Nanobody substitutions against bacterial holo-[acyl-carrier-protein] synthase

Target, holo-[acyl-carrier-protein] synthase: MIKSGLSIVETKEIETLKPLEKFFTKSEIEESKRKIQSLAGKLAGKKSFLIAAGINNVDILNKIEIKKRSSGKPYIKINDFSIKKNLEEKCISISISHIEKFAVAFCLIYDKKETGIP

Starting nanobody, numbered sequentially along the chain: QVQLQESGGGLVQAGGSLRLSCAKSGRLSLLDAMGWFRQAPGKEREFVAAIRKIDGSTNYADSVKGRFTILRDKGMNTAYLQMNSLEPEDTAVYYCAASLDFSLNEENFGFWGQGTQVTVSS

A model of the two together, with the target as the first chain:
């Protein structure tokens, strides 16, 4: 089964999110240097994940985190035990793009493939 | 925590008008759609109208098209349902709802108010 979520965040929306610590982890705030374009990307990514996962709870936004691999590709780190447990057998893919005053993110959640013997 | 509170319900004569309001409290600025549903006694809850934050686009149930208008304020802190040409069949408890998903699919509304009664008399 494949689940998906799409989110669009206007960068000025970040200015309404006070305090930032309710919506972002310390690591996210530090990595972004509090810049609204960077934070909008992280918010879009996290919202797309919530939509894909069917989670109707925005109070957990600071318990999930957008991180980057060395390649620059974003991924989500889940710090909430219940959510992590429920998704432990799933793969989560996130992409984030910016255009003008918006960030756009797409999330796919799908079943882990059994490891094949090549 | 996200809270939705309806107001503006009441008793009105057939042919009359009412405006319902739905105010949000908490961190609802993250929500991308708001809508209205209704439930008459002994019936299933049904979709009435929804509006998207990003572009203001709307969707309506066929039974209310041309009579009801969904509106929002600029920041989507309040959604309104203007109900004109009311009929006795519009009598129901009206619920405000909201969604993280801007697709306006009824099944994606995960935040709900307590409801407000609208009664339309002959």
């Amino acid at each position: 089964m494949i689940k998906s979520g799409l989110s669009i965040v206007e960068t000025k929306e970040i200015e309404t999110l006070k305090p930032l610590e309710k919506f972002f982890t310390k690591s996210e705030i530090e990595e972004s240097k509090r810049k609204i374009q960077s934070l909008a990307g992280k918010l879009a990514g996290k919202k797309s994940f919530l939509i894909a996962a069917g989670i109707n709870n925005v109070d957990i936004l600071n318990k999930i985190e957008i991180k980057k691999r060395s390649s620059g590709k974003p991924y989500i780190k889940i710090n909430d035990f219940s959510i992590k447990k429920n998704l432990e057998e799933k793969c989560i893919s996130i992409s984030i793009s910016h255009i003008e005053k918006f960030a756009v993110a797409f999330c796919l959640i799908y079943d882990k493939k059994e490891t094949g013997i090549p | 925590q996200v809270q939705l509170q309806e107001s503006g319900g009441g008793l009105v004569q057939a042919g009359g008008s009412l405006r319902l309001s739905c105010a949000k409290s908490g961190r609802l600025s993250l929500l991308d759609a708001m809508g209205w549903f209704r439930q008459a006694p002994g019936k299933e809850r049904e979709f009435v109208a929804a509006i998207r934050k990003i572009d203001g686009s709307t969707n309506y149930a066929d039974s209310v098209k041309g009579r009801f208008t969904i509106l929002r304020d600029k920041g989507m802190n309040t959604a309104y349902l203007q109900m004109n040409s009311l009929e006795p069949e519009d009598t129901a408890v009206y619920y405000c709802a909201a969604s993280l998903d801007f697709s306006l699919n009824e099944e994606n509304f995960g935040f709900w108010g307590q409801g407000t009664q609208v009664t339309v008399s002959s």

All structures and outcomes here are computed predictions, not measurements, and real binding may differ.

Trial 1. Leu28Phe, in the binder's CDR1, strengthens the modelled interaction, and this design becomes the reference for further substitutions. Neither side chain keeps a steady contact with the target. The gains appear elsewhere: binder Arg27 now rests against target Val58, binder Leu30 against target Leu61, and binder Ile54 against target Ile8. The ring may therefore act indirectly, by changing how the loops sit.

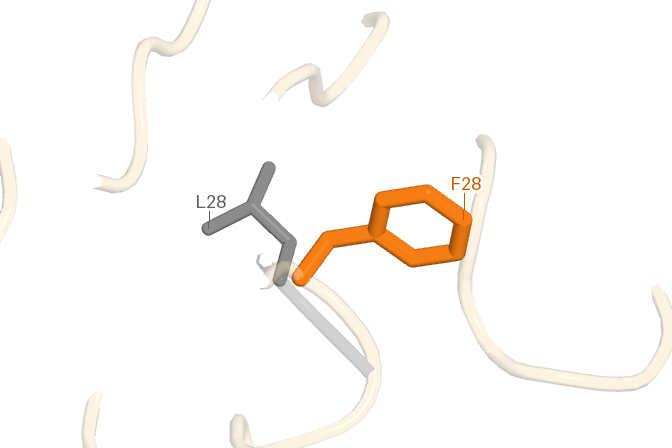
Leu28Phe, with the old side chain gray and the new one orange; target residues, blue in close-ups, are too distant to be drawn here. Each close-up shows one of several predicted models, with close polar atoms joined by dashes; a bond that most other predictions lack is treated as absent in the text.

Trial 2. Phe102Leu and Gly110Leu, both in CDR3, have a large negative predicted effect, and neither is kept. Binder Leu102 still meets target Ile8 but no longer reaches Leu6. Binder Leu110 lies against target Asn56 and hydrogen bonds to it through its own backbone, where glycine only grazed it. Binder Leu100 gains target Lys47, but the recent contacts of binder Leu30 and Ile54 disappear. Either substitution could be responsible.

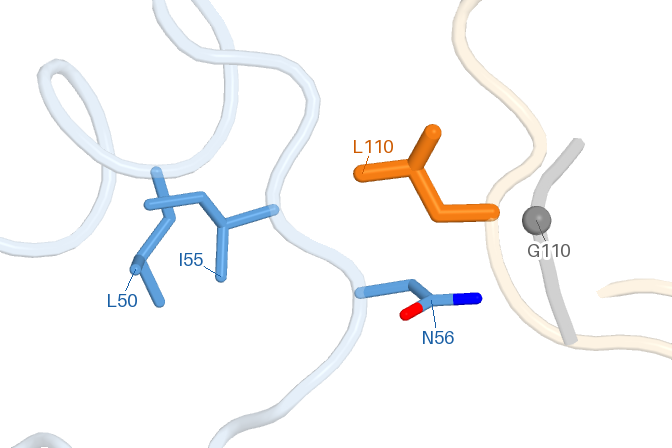
Gly110Leu beside target Leu50, Ile55 and Asn56.

Trial 3. With Arg27Lys in CDR1 and Phe102His in CDR3, the modelled interaction gets stronger, and both enter the reference. Lysine preserves arginine's salt bridge to target Asp59, its hydrogen bonds to the backbone of target Lys22 and Val58, and its packing against target Phe23 and Val58. It gives up packing against Lys22 and Asp59. Histidine retains target Ile8 but loses Leu6, and binder Asp32 comes near the like-charged target Glu13. These contacts do not explain the gain.

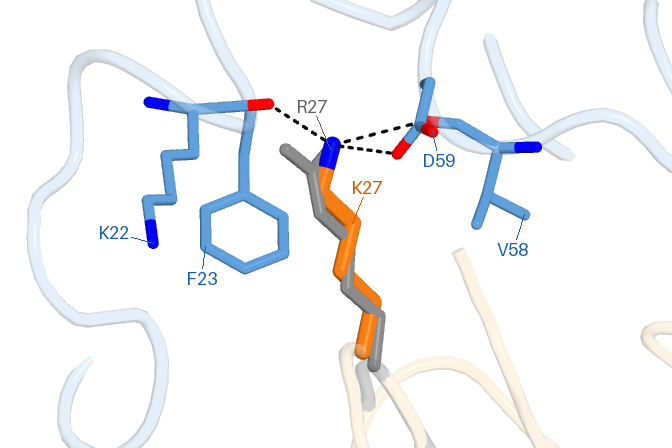
Arg27Lys among target Lys22, Phe23, Val58 and Asp59.

Trial 4. Lys27Arg and the CDR3 substitution Asp101Asn weaken the modelled interaction, so the reference stands. Arginine recovers its packing against target Lys22 and Asp59, with the same polar bonds as lysine. Binder residue 101 loses its charge but stays against target Ile51. No contact is lost, and this trial alone cannot separate the two substitutions.

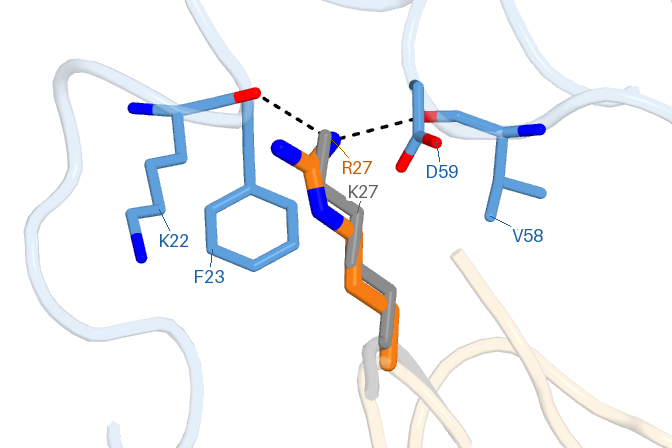
Lys27Arg with target Lys22, Phe23, Val58 and Asp59.

Trial 5. Lys27Arg on its own has a negative predicted effect and is discarded. Arginine again touches more of the target while making the same salt bridge and hydrogen bonds. This isolates a preference for lysine and suggests that it contributes to the gain in trial 3. Its compact ammonium group may fit between the target's backbone carbonyls and Asp59 more comfortably than a broad guanidinium group.

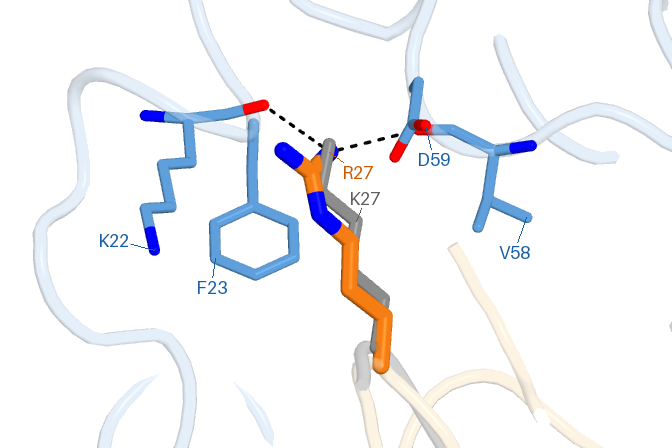
Lys27Arg as a single substitution, near target Lys22, Phe23, Val58 and Asp59.

Trial 6. Pairing Lys27Gly with Phe111Tyr in CDR3 makes the modelled interaction much weaker, and the reference is unchanged. Glycine has no side chain to supply lysine's salt bridge, hydrogen bonds or packing. Tyrosine stays against target Asn56 and adds a hydrogen bond to its backbone. Losing the lysine is the more obvious explanation, although tyrosine may carry a cost too.

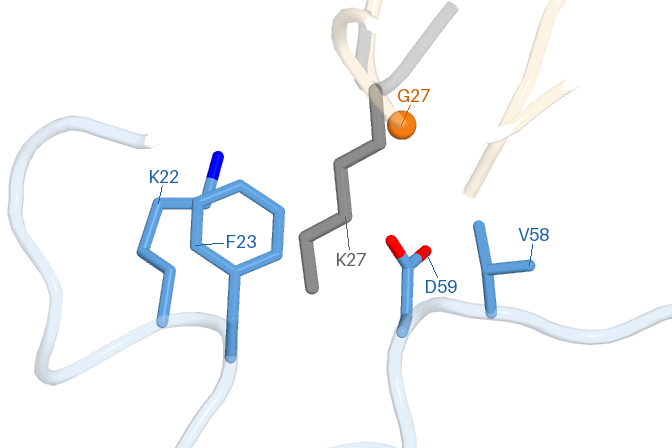
Lys27Gly alongside target Lys22, Phe23, Val58 and Asp59.

Trial 7. For Asp101Val and Phe111His, both in CDR3, the predicted effect is strongly negative, and the pair is dropped. In the reference, binder Asp101 lies against target Ile51 and binder Phe111 against target Asn56. The variant cannot be placed on the target with confidence, so there are no reliable new contacts to interpret or to single out either substitution.

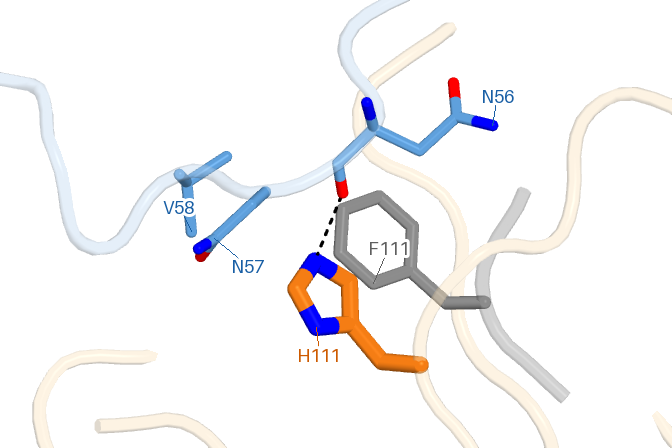
Phe111His with target Asn56, Asn57 and Val58.

Trial 8. Ser29Leu in CDR1, together with Phe111Tyr, greatly weakens the modelled interaction; neither carries forward. Leucine settles against target Thr16 and Leu17, which serine only brushed, and tyrosine again bonds to the backbone of target Asn56. Binder Lys27, however, loses its hydrogen bond to the backbone of target Lys22. Extra bulk may shift CDR1, but tyrosine is shared with trial 6 and remains a possible cause.

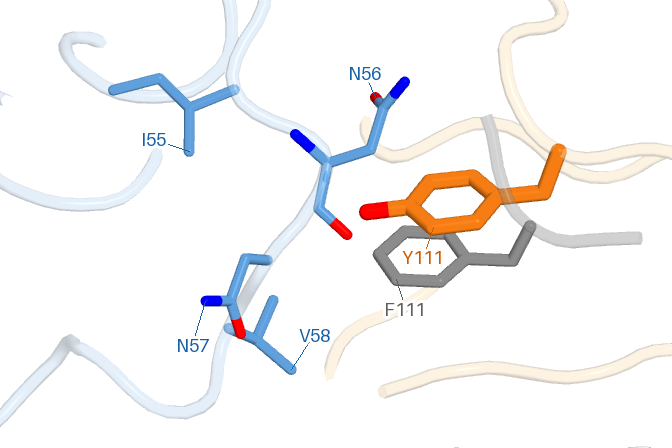
Phe111Tyr next to target Ile55, Asn56, Asn57 and Val58.

Trial 9. Ile54Pro, in CDR2, has a large negative predicted effect and is not kept. Isoleucine lies against Ile8 and Phe102 of the target, whereas proline makes no lasting contact. In CDR1, binder Lys27 also loses target Phe23 and its hydrogen bonds to the backbone of target Lys22 and Val58. Proline shortens the hydrophobic reach and constrains the backbone, which may alter how the whole nanobody sits.

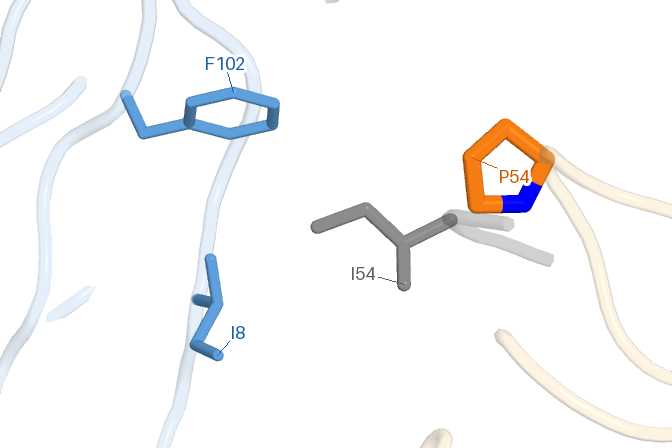
Ile54Pro with the target's Ile8 and Phe102.

Trial 10. His102Phe and Asn108Arg, both in CDR3, make the modelled interaction stronger and give the new reference. The restored phenylalanine covers target Leu6 as well as Ile8. Where asparagine had no steady contact, arginine hydrogen bonds to the backbone of target Ser4 and lies along target Ile51, as suits a long side chain with a polar tip. Both changes are plausible contributors, and neither is tested alone.

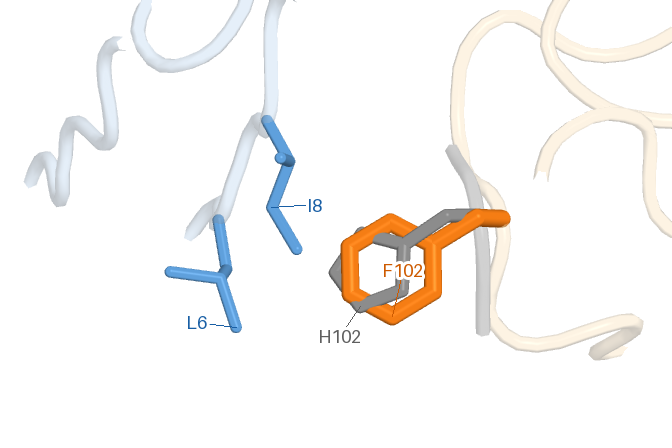
His102Phe beside target Leu6 and Ile8.

Trial 11. With Phe102Trp, the predicted effect is negative, so phenylalanine stays. Tryptophan touches the same target residues, Leu6 and Ile8, and its larger ring finds no new partner. The contacts do not show why it fares worse, though the indole may be harder to accommodate here.

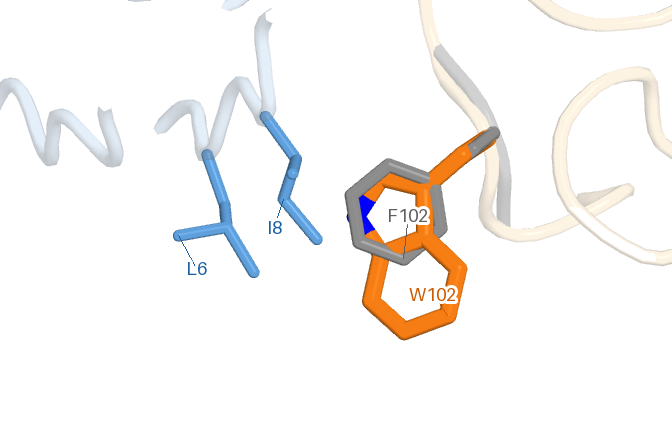
Phe102Trp beside target Leu6 and Ile8.

Trial 12. Asp32Glu, in CDR1, leaves the modelled interaction about the same, and the reference keeps aspartate. Both acids form a salt bridge with target Lys47. The longer glutamate also brings its negative charge near target Glu13, with no clear net consequence.

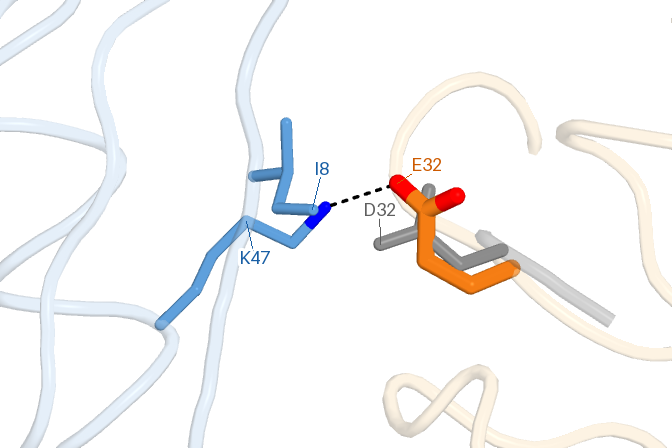
Asp32Glu with target Ile8 and Lys47.

Trial 13. Under Leu30Thr in CDR1 and Gly110Leu in CDR3, the modelled interaction becomes far weaker, and both are set aside. In the reference, binder Leu30 sits among target Phe23, Leu43, Val58 and Leu61, with its backbone hydrogen bonded to target Lys47. The variant has no dependable placement. A shorter, more polar threonine would be expected to fill that hydrophobic pocket poorly, but Gly110Leu also features in the large loss of trial 2, so the cause is unresolved.

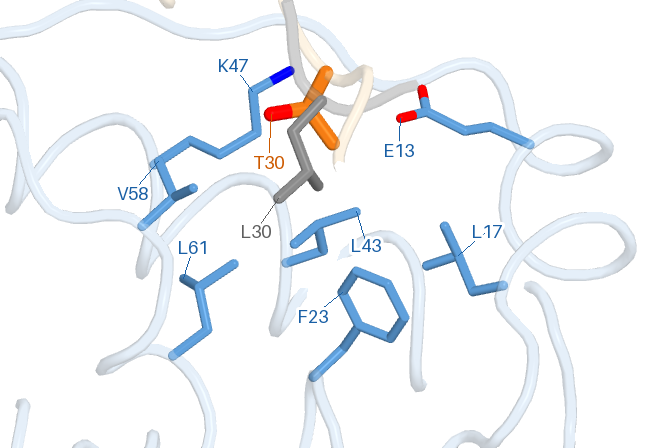
Leu30Thr among target Glu13, Leu17, Phe23, Leu43, Lys47, Val58 and Leu61.

Trial 14. Asp32Ser and Phe102His together have a roughly neutral predicted effect, and the reference stands. Serine replaces the salt bridge to target Lys47 with a hydrogen bond. Histidine loses target Leu6 but stays against Ile8 and hydrogen bonds to its backbone. A charge at binder position 32 thus appears dispensable in this pairing, although opposing effects of the two substitutions could be cancelling.

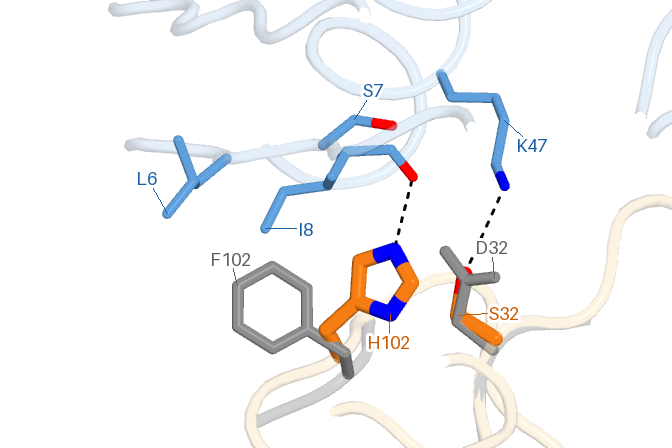
Phe102His and Asp32Ser with target Leu6, Ser7, Ile8 and Lys47.

Trial 15. Combining Lys27Arg with Phe102Asn weakens the modelled interaction sharply, and neither is retained. Arginine keeps the salt bridge to target Asp59 but lacks the hydrogen bond to the backbone of target Lys22. The small, polar asparagine loses target Leu6 and scarcely reaches Ile8. Binder Gln1 also loses its hydrogen bonds to the backbone of target Asn56 and Val58. The drop exceeds that for arginine alone in trial 5, suggesting that the ring matters, though the reference has changed since then.

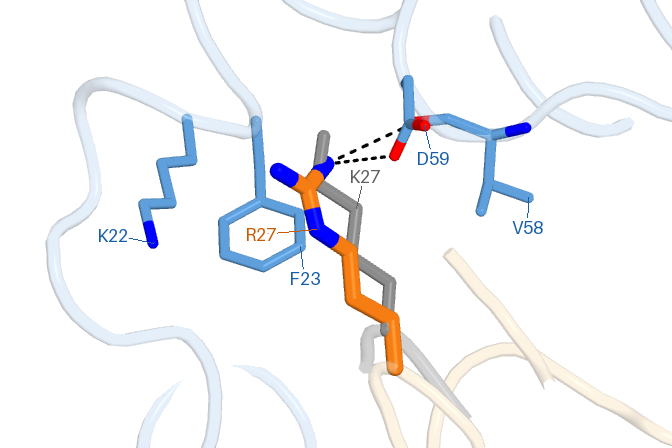
Lys27Arg near target Lys22, Phe23, Val58 and Asp59.

Trial 16. The predicted effect of Leu30Asn is strongly negative, and leucine remains. Asparagine keeps the backbone hydrogen bond to target Lys47 and touches that residue and Leu43, but loses target Phe23, Val58 and Leu61. Binder Phe28 now meets target Leu17, Phe23 and Val58, while binder Lys27 loses its hydrogen bonds to the target backbone and its packing against Val58. A polar amide probably suits this hydrophobic pocket badly, and CDR1 seems to rearrange around it.

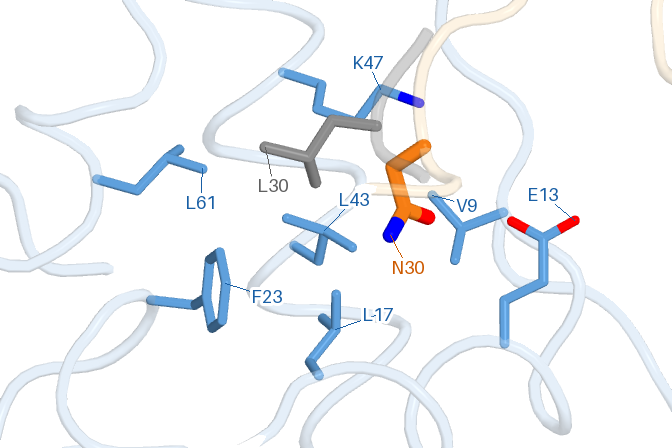
Leu30Asn among target Val9, Glu13, Leu17, Phe23, Leu43, Lys47 and Leu61.

Trial 17. Lys27Arg with Phe102Gln gives a weaker modelled interaction, leaving the reference in place. Arginine now only rests against target Lys22 and Phe23, without lysine's salt bridge or hydrogen bonds. Glutamine loses target Leu6 and just skims Ile8. These losses fit the outcome, but do not explain why it is milder than in trial 15.

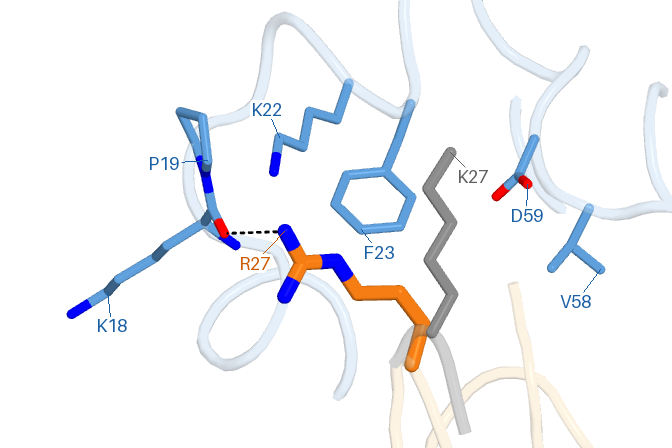
Lys27Arg with target Lys18, Pro19, Lys22, Phe23, Val58 and Asp59.

Trial 18. Leu30Phe has a negative predicted effect and is not adopted. The ring keeps all of leucine's contacts and adds packing against target Leu17 and Lys47, while binder Phe28 gains target Leu17 and Phe23. In exchange, binder Lys27 loses target Phe23 and its bond to the Lys22 backbone, and binder Gln1 loses its bond to the backbone of target Val58. The pocket appears to tolerate a larger hydrophobic group better than asparagine, but the bulk may displace its neighbours.

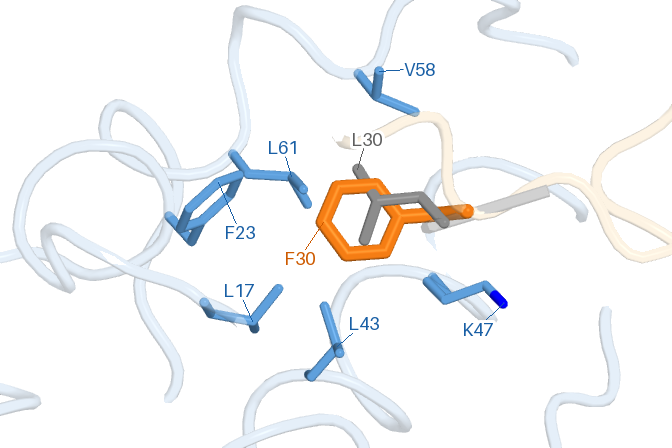
Leu30Phe among target Leu17, Phe23, Leu43, Lys47, Val58 and Leu61.

The best design overall is the reference from trial 10, which differs from the start by Arg27Lys, Leu28Phe and Asn108Arg. Its modelled interaction is much stronger than that of the starting nanobody, and its interface is predicted with confidence.

Final nanobody: QVQLQESGGGLVQAGGSLRLSCAKSGKFSLLDAMGWFRQAPGKEREFVAAIRKIDGSTNYADSVKGRFTILRDKGMNTAYLQMNSLEPEDTAVYYCAASLDFSLNEERFGFWGQGTQVTVSS

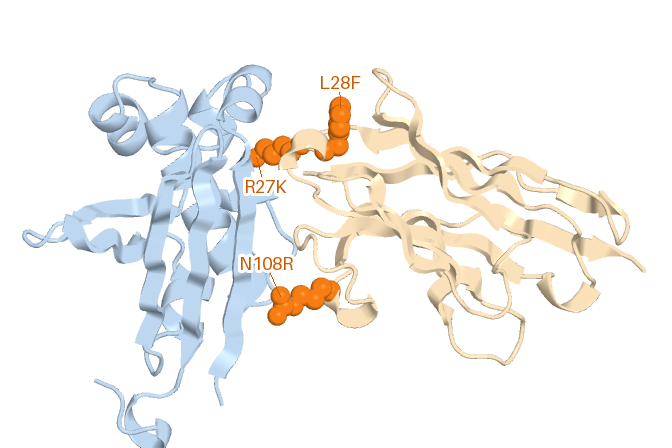
The final complex, with the target pale blue, the binder pale orange and the side chains that differ from the start as orange spheres.

Against this target, the predictions favor a CDR1 with a medium-sized hydrophobic side chain, leucine, at position 30, in the pocket formed by target Phe23, Leu43, Val58 and Leu61. They prefer lysine to arginine at binder position 27, where it pairs with target Asp59 and bonds to the nearby backbone. Binder Phe28 helps, apparently indirectly. Binder position 32 supplies a polar partner for target Lys47: either acid serves, and serine is tolerated alongside His102.

In the other loops, they favor binder Ile54 against target Ile8 and a single aromatic ring at binder position 102, either phenylalanine over target Leu6 and Ile8 or, in some combinations, histidine. Binder Arg108, reaching target Ser4 and Ile51, belongs to a favorable pair of substitutions. The final interface also includes binder Lys53 paired with target Glu13, binder Leu100 against target Leu50, Ile51 and Val58, and hydrogen bonds from binder Gln1, although none of these positions is varied.

The predictions disfavor asparagine or phenylalanine at binder position 30, proline at 54 and tryptophan at 102. Glycine at 27, threonine at 30, non-aromatic residues at 102 and the substitutions tried at 29, 101, 110 and 111 also fare poorly, but are seen only in pairs, so their individual costs are uncertain. Added contacts often accompany a weaker modelled interaction, and the predictions favor preserving the fit of binder Lys27 and Leu30 over adding bulk around them.